Mutating a minibinder against a C-type lectin domain-containing protein

The target is a C-type lectin domain-containing protein from Callosobruchus maculatus.

Target sequence: MKLVSIESLEKSELLVAGLTQFLGDSQSMKFWTSGKRYGNTWIWDSTGYPARYTNWGPGQPSKKGRKKTCIEAVLNITAETLKWNNMDCSVANYFICESPVHSQVHYVEP

Starting binder: MSEEIKEKIKEFLEAFKKNPNIEDSKAWKDFLKVIQEVGFEEAQELAKEVIKENDLPIDMFLTRDKDDETIFMVIPSKSADEIKSQ

Predicted starting complex, target first:
Amino acid sequence: MKLVSIESLEKSELLVAGLTQFLGDSQSMKFWTSGKRYGNTWIWDSTGYPARYTNWGPGQPSKKGRKKTCIEAVLNITAETLKWNNMDCSVANYFICESPVHSQVHYVEP
Amino acid sequence: MSEEIKEKIKEFLEAFKKNPNIEDSKAWKDFLKVIQEVGFEEAQELAKEVIKENDLPIDMFLTRDKDDETIFMVIPSKSADEIKSQ
Repeated sequence: MKLVSIESLEKSELLVAGLTQFLGDSQSMKFWTSGKRYGNTWIWDSTGYPARYTNWGPGQPSKKGRKKTCIEAVLNITAETLKWNNMDCSVANYFICESPVHSQVHYVEP
Repeated sequence: MSEEIKEKIKEFLEAFKKNPNIEDSKAWKDFLKVIQEVGFEEAQELAKEVIKENDLPIDMFLTRDKDDETIFMVIPSKSADEIKSQ
């Protein structure tokens, strides 16, 4: 399985809904994504594509740290938001992996 | 019947805990067959039971978008460098 990529608002909203339903009363959660900076470009390592959709938090991405090359997502359950920070890749976080279950399941018709 | 299905889910979760690069394994393929057999909602409920019964440090949820169904695994903290090196 690969670290999650947040390529669209639709996917961001699916993550918020799923995490909120699963975590219950927790107010926020931070997790690693596959997002990484290469020069001036943010790329999802899990797909190899640049991030066209972005949802950076206030004042993000920070330009102060050259080591802040990884994207962490911040779930705020009360606000129903999933904002991004750039962060030092060596910082420990929860992480979310994903894998599609496509093609094998949708091929079968009722 | 559900005990056999729970055992396959347990095998998947234990294998994933050891090595998240699982997608070529028998454990992964058997878990996909469980989803085909019982559907996403039942597989998720059974997985929650297995996680609780075995005190596993993993959470799982399934979600559906327009085109595909996706498994998300929530894992206890490691650095992004450690995760990507595996």

Every structure here is computed, so each effect on binding is a prediction, not a measurement.

1. Q: Binder Asp59 touches target Phe22, and binder Ile71 meets target Met1, Ser99 and Val101. Does predicted binding get worse or better with D59I and I71V?
A: Most likely neither, so the starting design remains the incumbent, the best so far. Ile59 adds target Leu23 while Val71 loses target Val101, possibly an even trade.

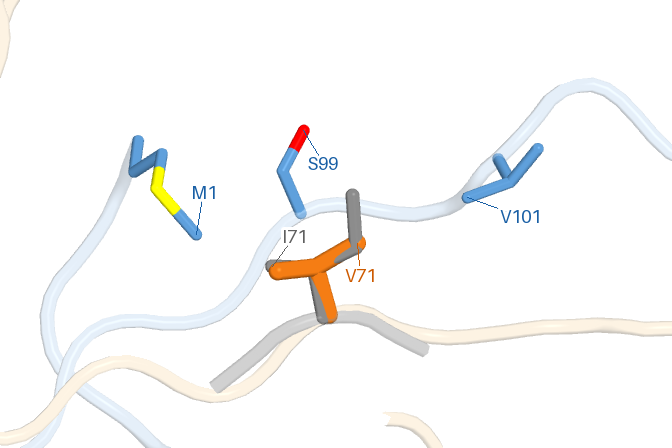
I71V beside target Met1, Ser99 and Val101, with the old side chain gray, the new one orange and target residues blue. In every panel, a dashed line is a polar contact in that particular model; the text counts only contacts that most of the models share.

2. Q: Binder Met73 contacts target Met1 and Cys97, while binder Asn21, Thr70 and Pro76 only graze the target. Would N21V, T70N, M73R and P76I loosen the grip?
A: Yes, it is predicted to loosen. No reliable bound arrangement emerges, so contacts cannot explain why.

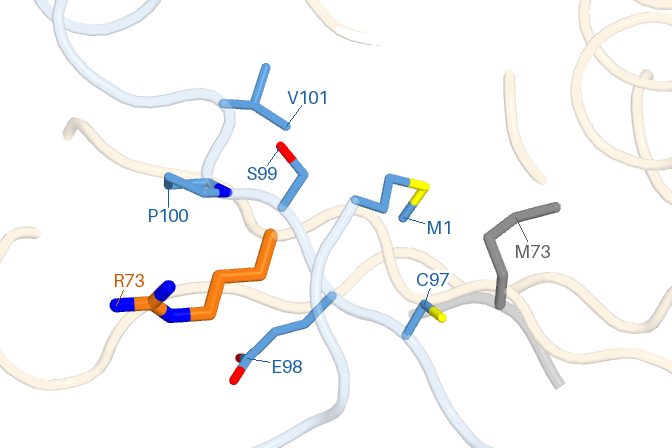
M73R, laid onto the earlier design's pose, near target Met1 and Cys97.

3. Q: Binder Phe61 rests on target Gly18 and Leu19, and binder Val74 on target Ile96. Is the variant with F61S and V74L stronger or weaker than the incumbent?
A: Weaker, by prediction, and its placement is uncertain. Taking an aromatic ring off the target helix may contribute.

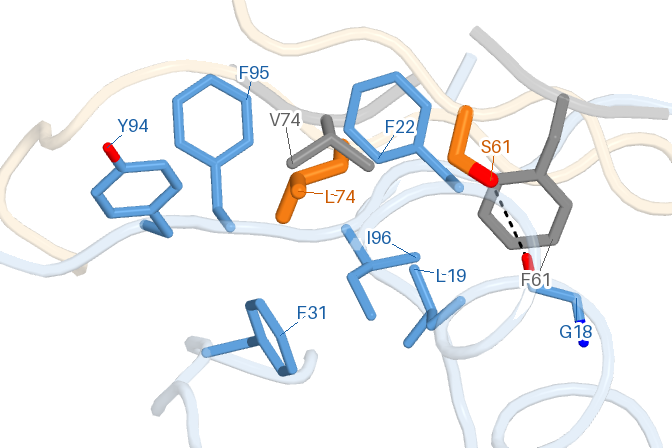
F61S and V74L with target Gly18, Leu19 and Ile96.

4. Q: Binder Leu32 touches target Val101, binder Met73 target Met1, and binder Ile83 target Leu3 and Phe95. Weaker or stronger: the binder with L32M, M73A and I83V?
A: Predicted weaker, with no dependable docking. Shortening two hydrophobic side chains could leave gaps.

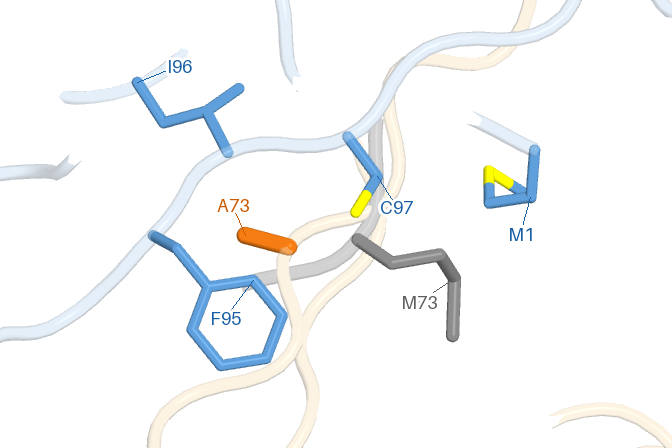
M73A near target Met1 and Cys97.

5. Q: Binder Thr70 skims target Glu98 to Pro100, and binder Asp81 shares a backbone hydrogen bond with target Cys89. Does binding get worse or better with T70H and D81V?
A: Worse, the prediction says. The binder cannot be placed confidently, leaving the cause open.

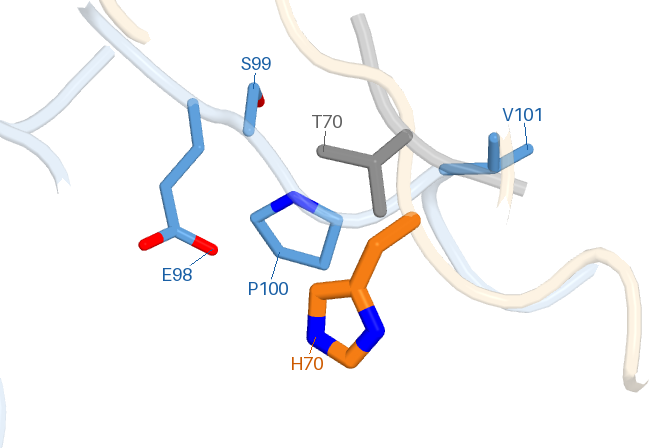
T70H beside target Glu98, Ser99 and Pro100.

6. Q: Binder Ile75 meets target Phe95 through packing and a backbone hydrogen bond, while binder Pro76 brushes target Tyr94 and Phe95. Would I75G and P76E loosen the grip?
A: No, the predicted grip tightens greatly, making this the incumbent. Gly75 keeps the hydrogen bond, Glu76 lies against target Tyr94, and binder Phe16 and Pro20 now reach target Phe95. Removing isoleucine's bulk may let them close around that ring, though neither mutation is tested alone.

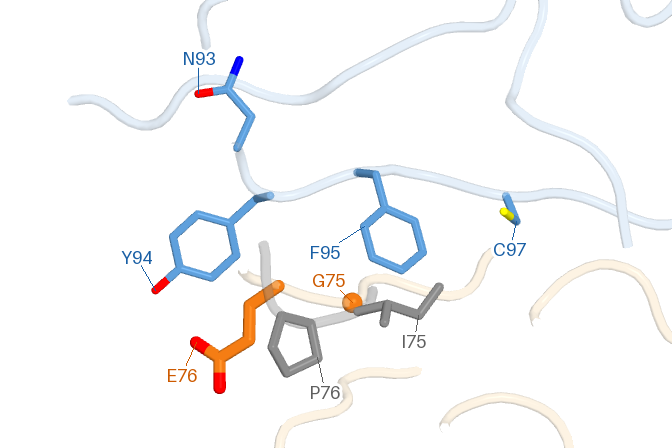
I75G and P76E beside target Tyr94 and Phe95.

7. Q: Binder Thr63 has no lasting contact, binder Ile71 touches target Met1 and Val101, and binder Lys84 forms a salt bridge with target Asp45. Is the variant with T63A, I71V and K84E stronger or weaker than the incumbent?
A: Predicted stronger, and all three mutations carry forward. Ala63 meets target Leu14, Val71 releases target Val101, and Glu84 pairs with target Lys36 despite nearby Asp45. Binder Asp65 also gains a salt bridge to target Lys11, perhaps because the smaller alanine allows a closer approach.

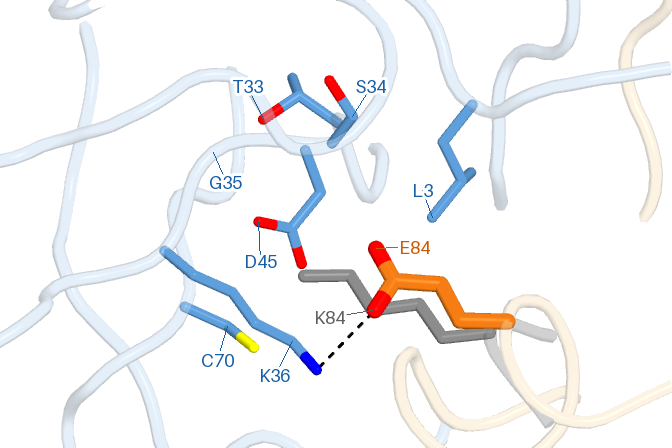
K84E with target Leu3, Lys36 and Asp45.

8. Q: Binder Val71 touches target Met1 and hydrogen-bonds to target Ser99 through its backbone. Weaker or stronger: the binder with V71I?
A: Neither, as modelled, so valine stays. Isoleucine regains target Val101 to no clear benefit, suggesting that the previous gain comes from T63A, K84E or both.

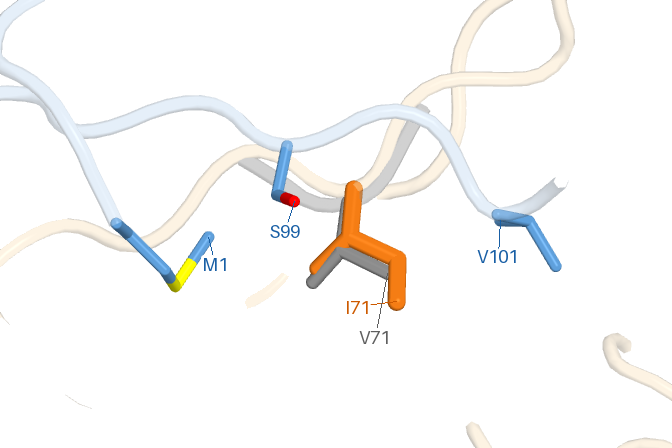
V71I beside target Met1, Ser99 and Val101.

9. Q: Binder Phe72 sits against target Leu14, Leu15 and Glu98, and binder Met73 against target Met1. Does binding get worse or better with F72Y and M73L?
A: It is expected to worsen. Leu73 keeps its contacts, but Tyr72 loses target Leu14, and the bridge to target Lys11 disappears. A hydroxyl may suit this largely hydrophobic patch poorly.

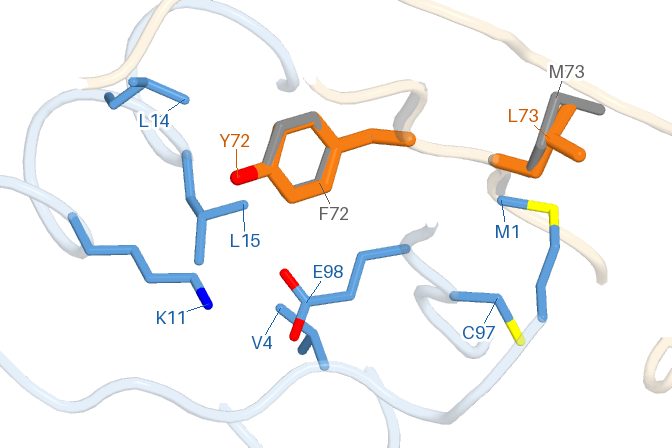
F72Y and M73L with target Met1, Leu14, Leu15 and Glu98.

10. Q: Binder Phe61 spans target Leu15, Gly18, Leu19 and Phe22. Would F61L loosen the grip?
A: Yes, the modelled grip loosens. Leu61 retains only Gly18, and the bridge to target Lys11 breaks. Glycine leaves a shallow spot on a helix, which a broad ring probably covers better than leucine does.

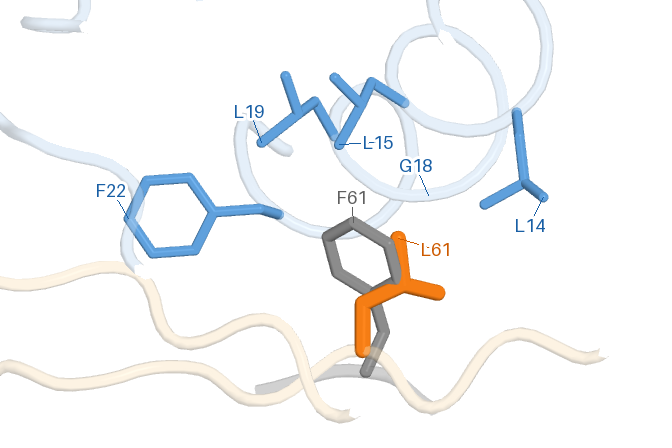
F61L against target Leu15, Gly18, Leu19 and Phe22.

11. Q: Binder Ala63 and Phe72 both touch target Leu14, binder Met60 grazes target Phe22, and binder Gln36 has no regular partner. Is the variant with Q36R, M60V, A63V and F72L stronger or weaker than the incumbent?
A: Far weaker, by prediction. Val63 and Leu72 both lose Leu14, and the bridge to target Lys11 goes. A disturbed fit along that helix seems likely, though no mutation is isolated.

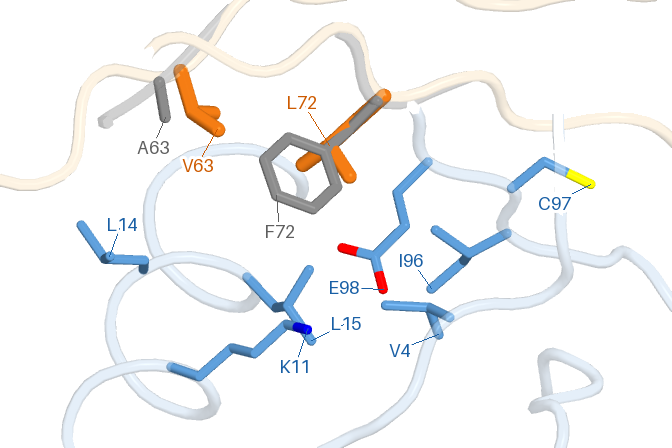
F72L and A63V near target Lys11, Leu14 and Leu15.

12. Q: Binder Glu23 hydrogen-bonds to target Ser99, and binder Glu69 to target Val101 by its backbone. Binder Gln44 touches target Phe22, and binder Ile83 target Leu3 and Phe95. Weaker or stronger: the binder with E23K, Q44E, E69A and I83L?
A: Predicted weaker. Ala69 keeps its backbone bond and Leu83 adds target Trp32, but Lys23 loses Ser99, Glu44 loses Phe22, and the bridge to target Lys11 opens. These losses plausibly outweigh the added packing.

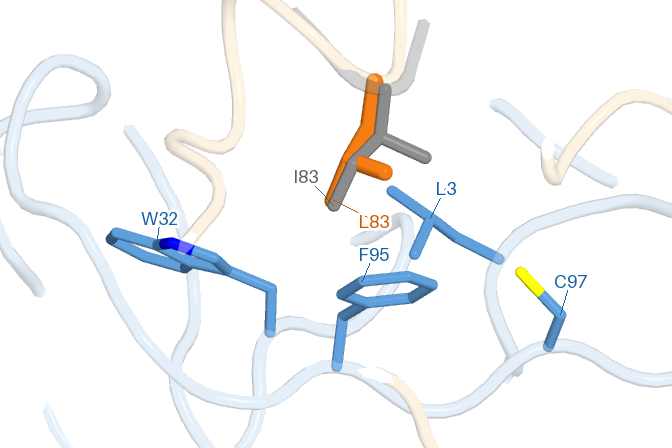
I83L among target Leu3, Trp32 and Phe95.

13. Q: Binder Asp65 pairs with target Lys11, and binder Val74 touches target Phe31. Does binding get worse or better with D65N and V74L?
A: Worse, as computed. Neutral Asn65 cannot form the salt bridge, and Leu74 shifts to target Met29, Tyr94 and Ile96. Either change could be responsible.

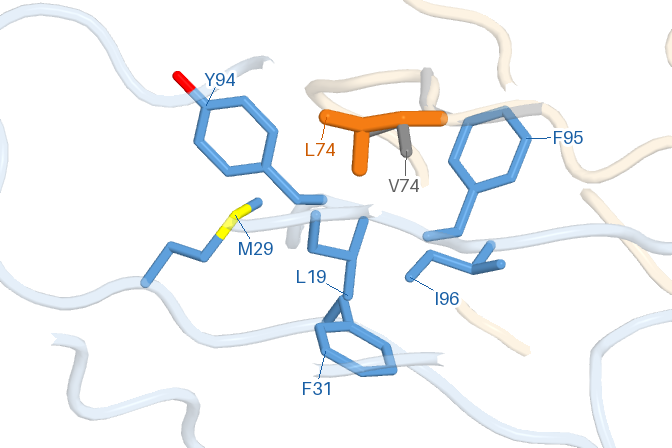
V74L among target Met29, Phe31, Tyr94 and Ile96.

14. Q: Binder Ala80 nestles against target Trp32, Cys70 and Cys89. Would A80V loosen the grip?
A: No, it is predicted to tighten, and this variant becomes the incumbent. Val80 keeps those partners and binder Ile83 gains target Trp32, although binder Asp81 leaves target Cys89. Valine probably fills this hydrophobic spot more fully.

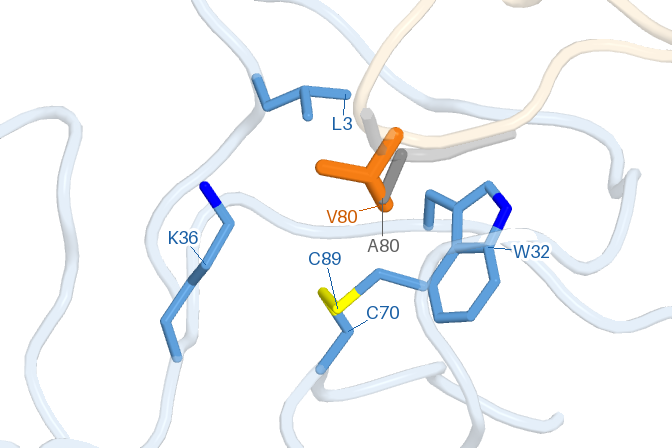
A80V against target Trp32, Cys70 and Cys89.

15. Q: Binder Thr70 lies on target Ser99 and Pro100, and binder Met73 on target Met1. Is the variant with T70I and M73L stronger or weaker than the incumbent?
A: Weaker, as modelled. Ile70 makes only glancing contact, and the bridge to target Lys11 is lost. Leu73 keeps its partners, yet also appears in variant 9, so it may share the blame.

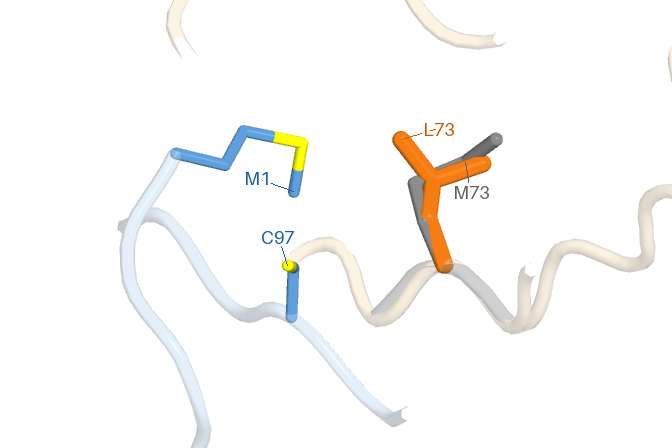
M73L beside target Met1 and Cys97.

16. Q: Binder Phe61 covers target Leu15, Gly18 and Leu19, binder Glu76 touches target Tyr94, and binder Lys33 lacks a consistent contact. Weaker or stronger: the binder with K33I, F61H and E76Q?
A: Predicted much weaker. Ile33 stays unengaged and Gln76 keeps Tyr94, but His61 trades both target leucines for Phe22, and the bridge to target Lys11 vanishes. The smaller, more polar ring is the likeliest cause, in keeping with F61L.

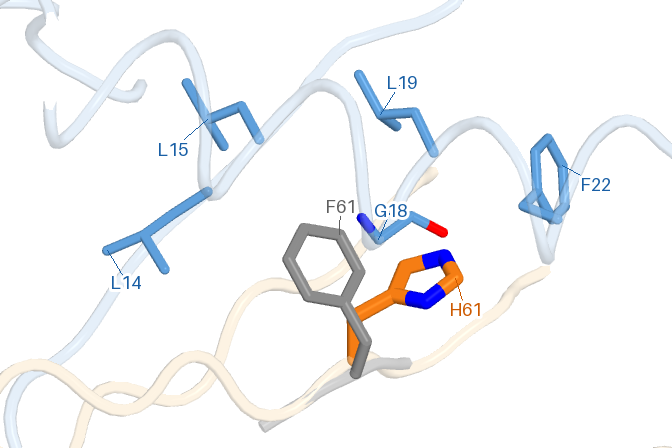
F61H near target Leu15, Gly18, Leu19 and Phe22.

17. Q: Binder Ile22, Asp59 and Glu76 touch target Met1, Phe22 and Tyr94 respectively, and binder Val80 meets target Trp32, Cys70 and Cys89. Does binding get worse or better with I22V, D59N, E76P and V80A?
A: Better, by prediction, and all four carry forward. Val22 and Asn59 keep their partners, Pro76 rests on target Phe95, and Ala80 loses Cys70 while binder Asp81 regains Cys89. The contacts single out no cause. Since A80V helps alone, the other mutations may offset its reversal.

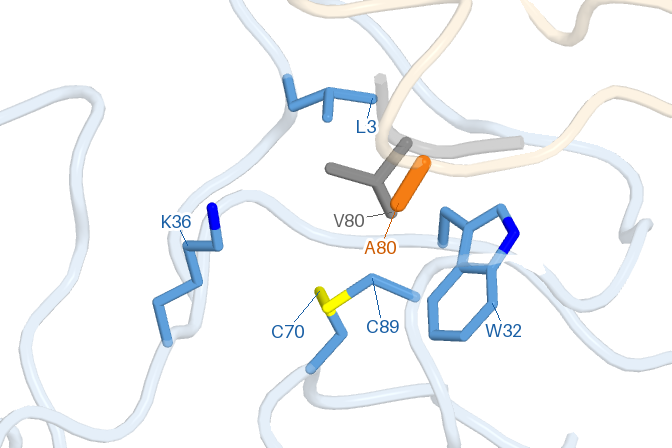
V80A with target Trp32, Cys70 and Cys89.

Variant 17 is the best overall, predicted to bind far better than the start. It carries I22V, D59N, T63A, I71V, I75G and K84E.

Final binder: MSEEIKEKIKEFLEAFKKNPNVEDSKAWKDFLKVIQEVGFEEAQELAKEVIKENDLPINMFLARDKDDETVFMVGPSKSADEIESQ

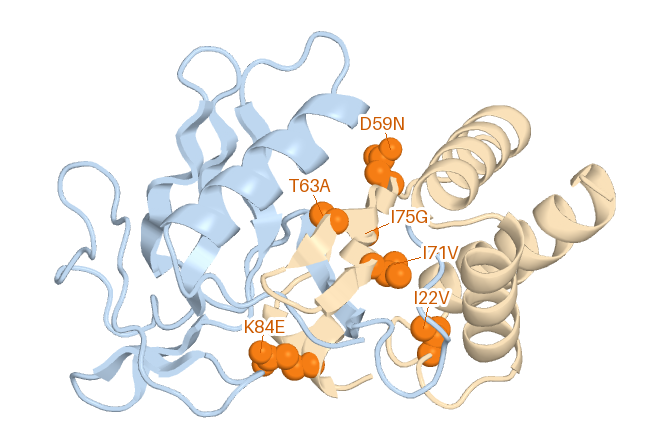
The final complex, with the target pale blue, the binder pale orange and side chains that differ from the start as orange spheres.

The predictions favor a binder strand whose backbone at positions 69, 71, 73 and 75 hydrogen-bonds to target Val101, Ser99, Cys97 and Phe95. Position 71 accepts valine or isoleucine, and every variant replacing Met73 fares worse, always alongside other mutations. Glycine at 75 appears to make room for binder Phe16 and Pro20 around target Phe95.

Along the target helix, they favor phenylalanine at binder position 61 and probably at 72, a small residue at 63, and aspartate at 65 facing target Lys11. Once that salt bridge appears, every variant predicted weaker lacks it. In the binder's last helix, they favor alanine or valine at 80 against target Trp32, a hydrophobic residue such as isoleucine at 83, and possibly glutamate at 84 facing target Lys36.

The clearest thing to avoid is a smaller or more polar side chain at binder position 61. Replacing binder Thr70 or Phe72, or putting leucine at 74, also looks unfavorable, though that evidence comes only from combined mutations.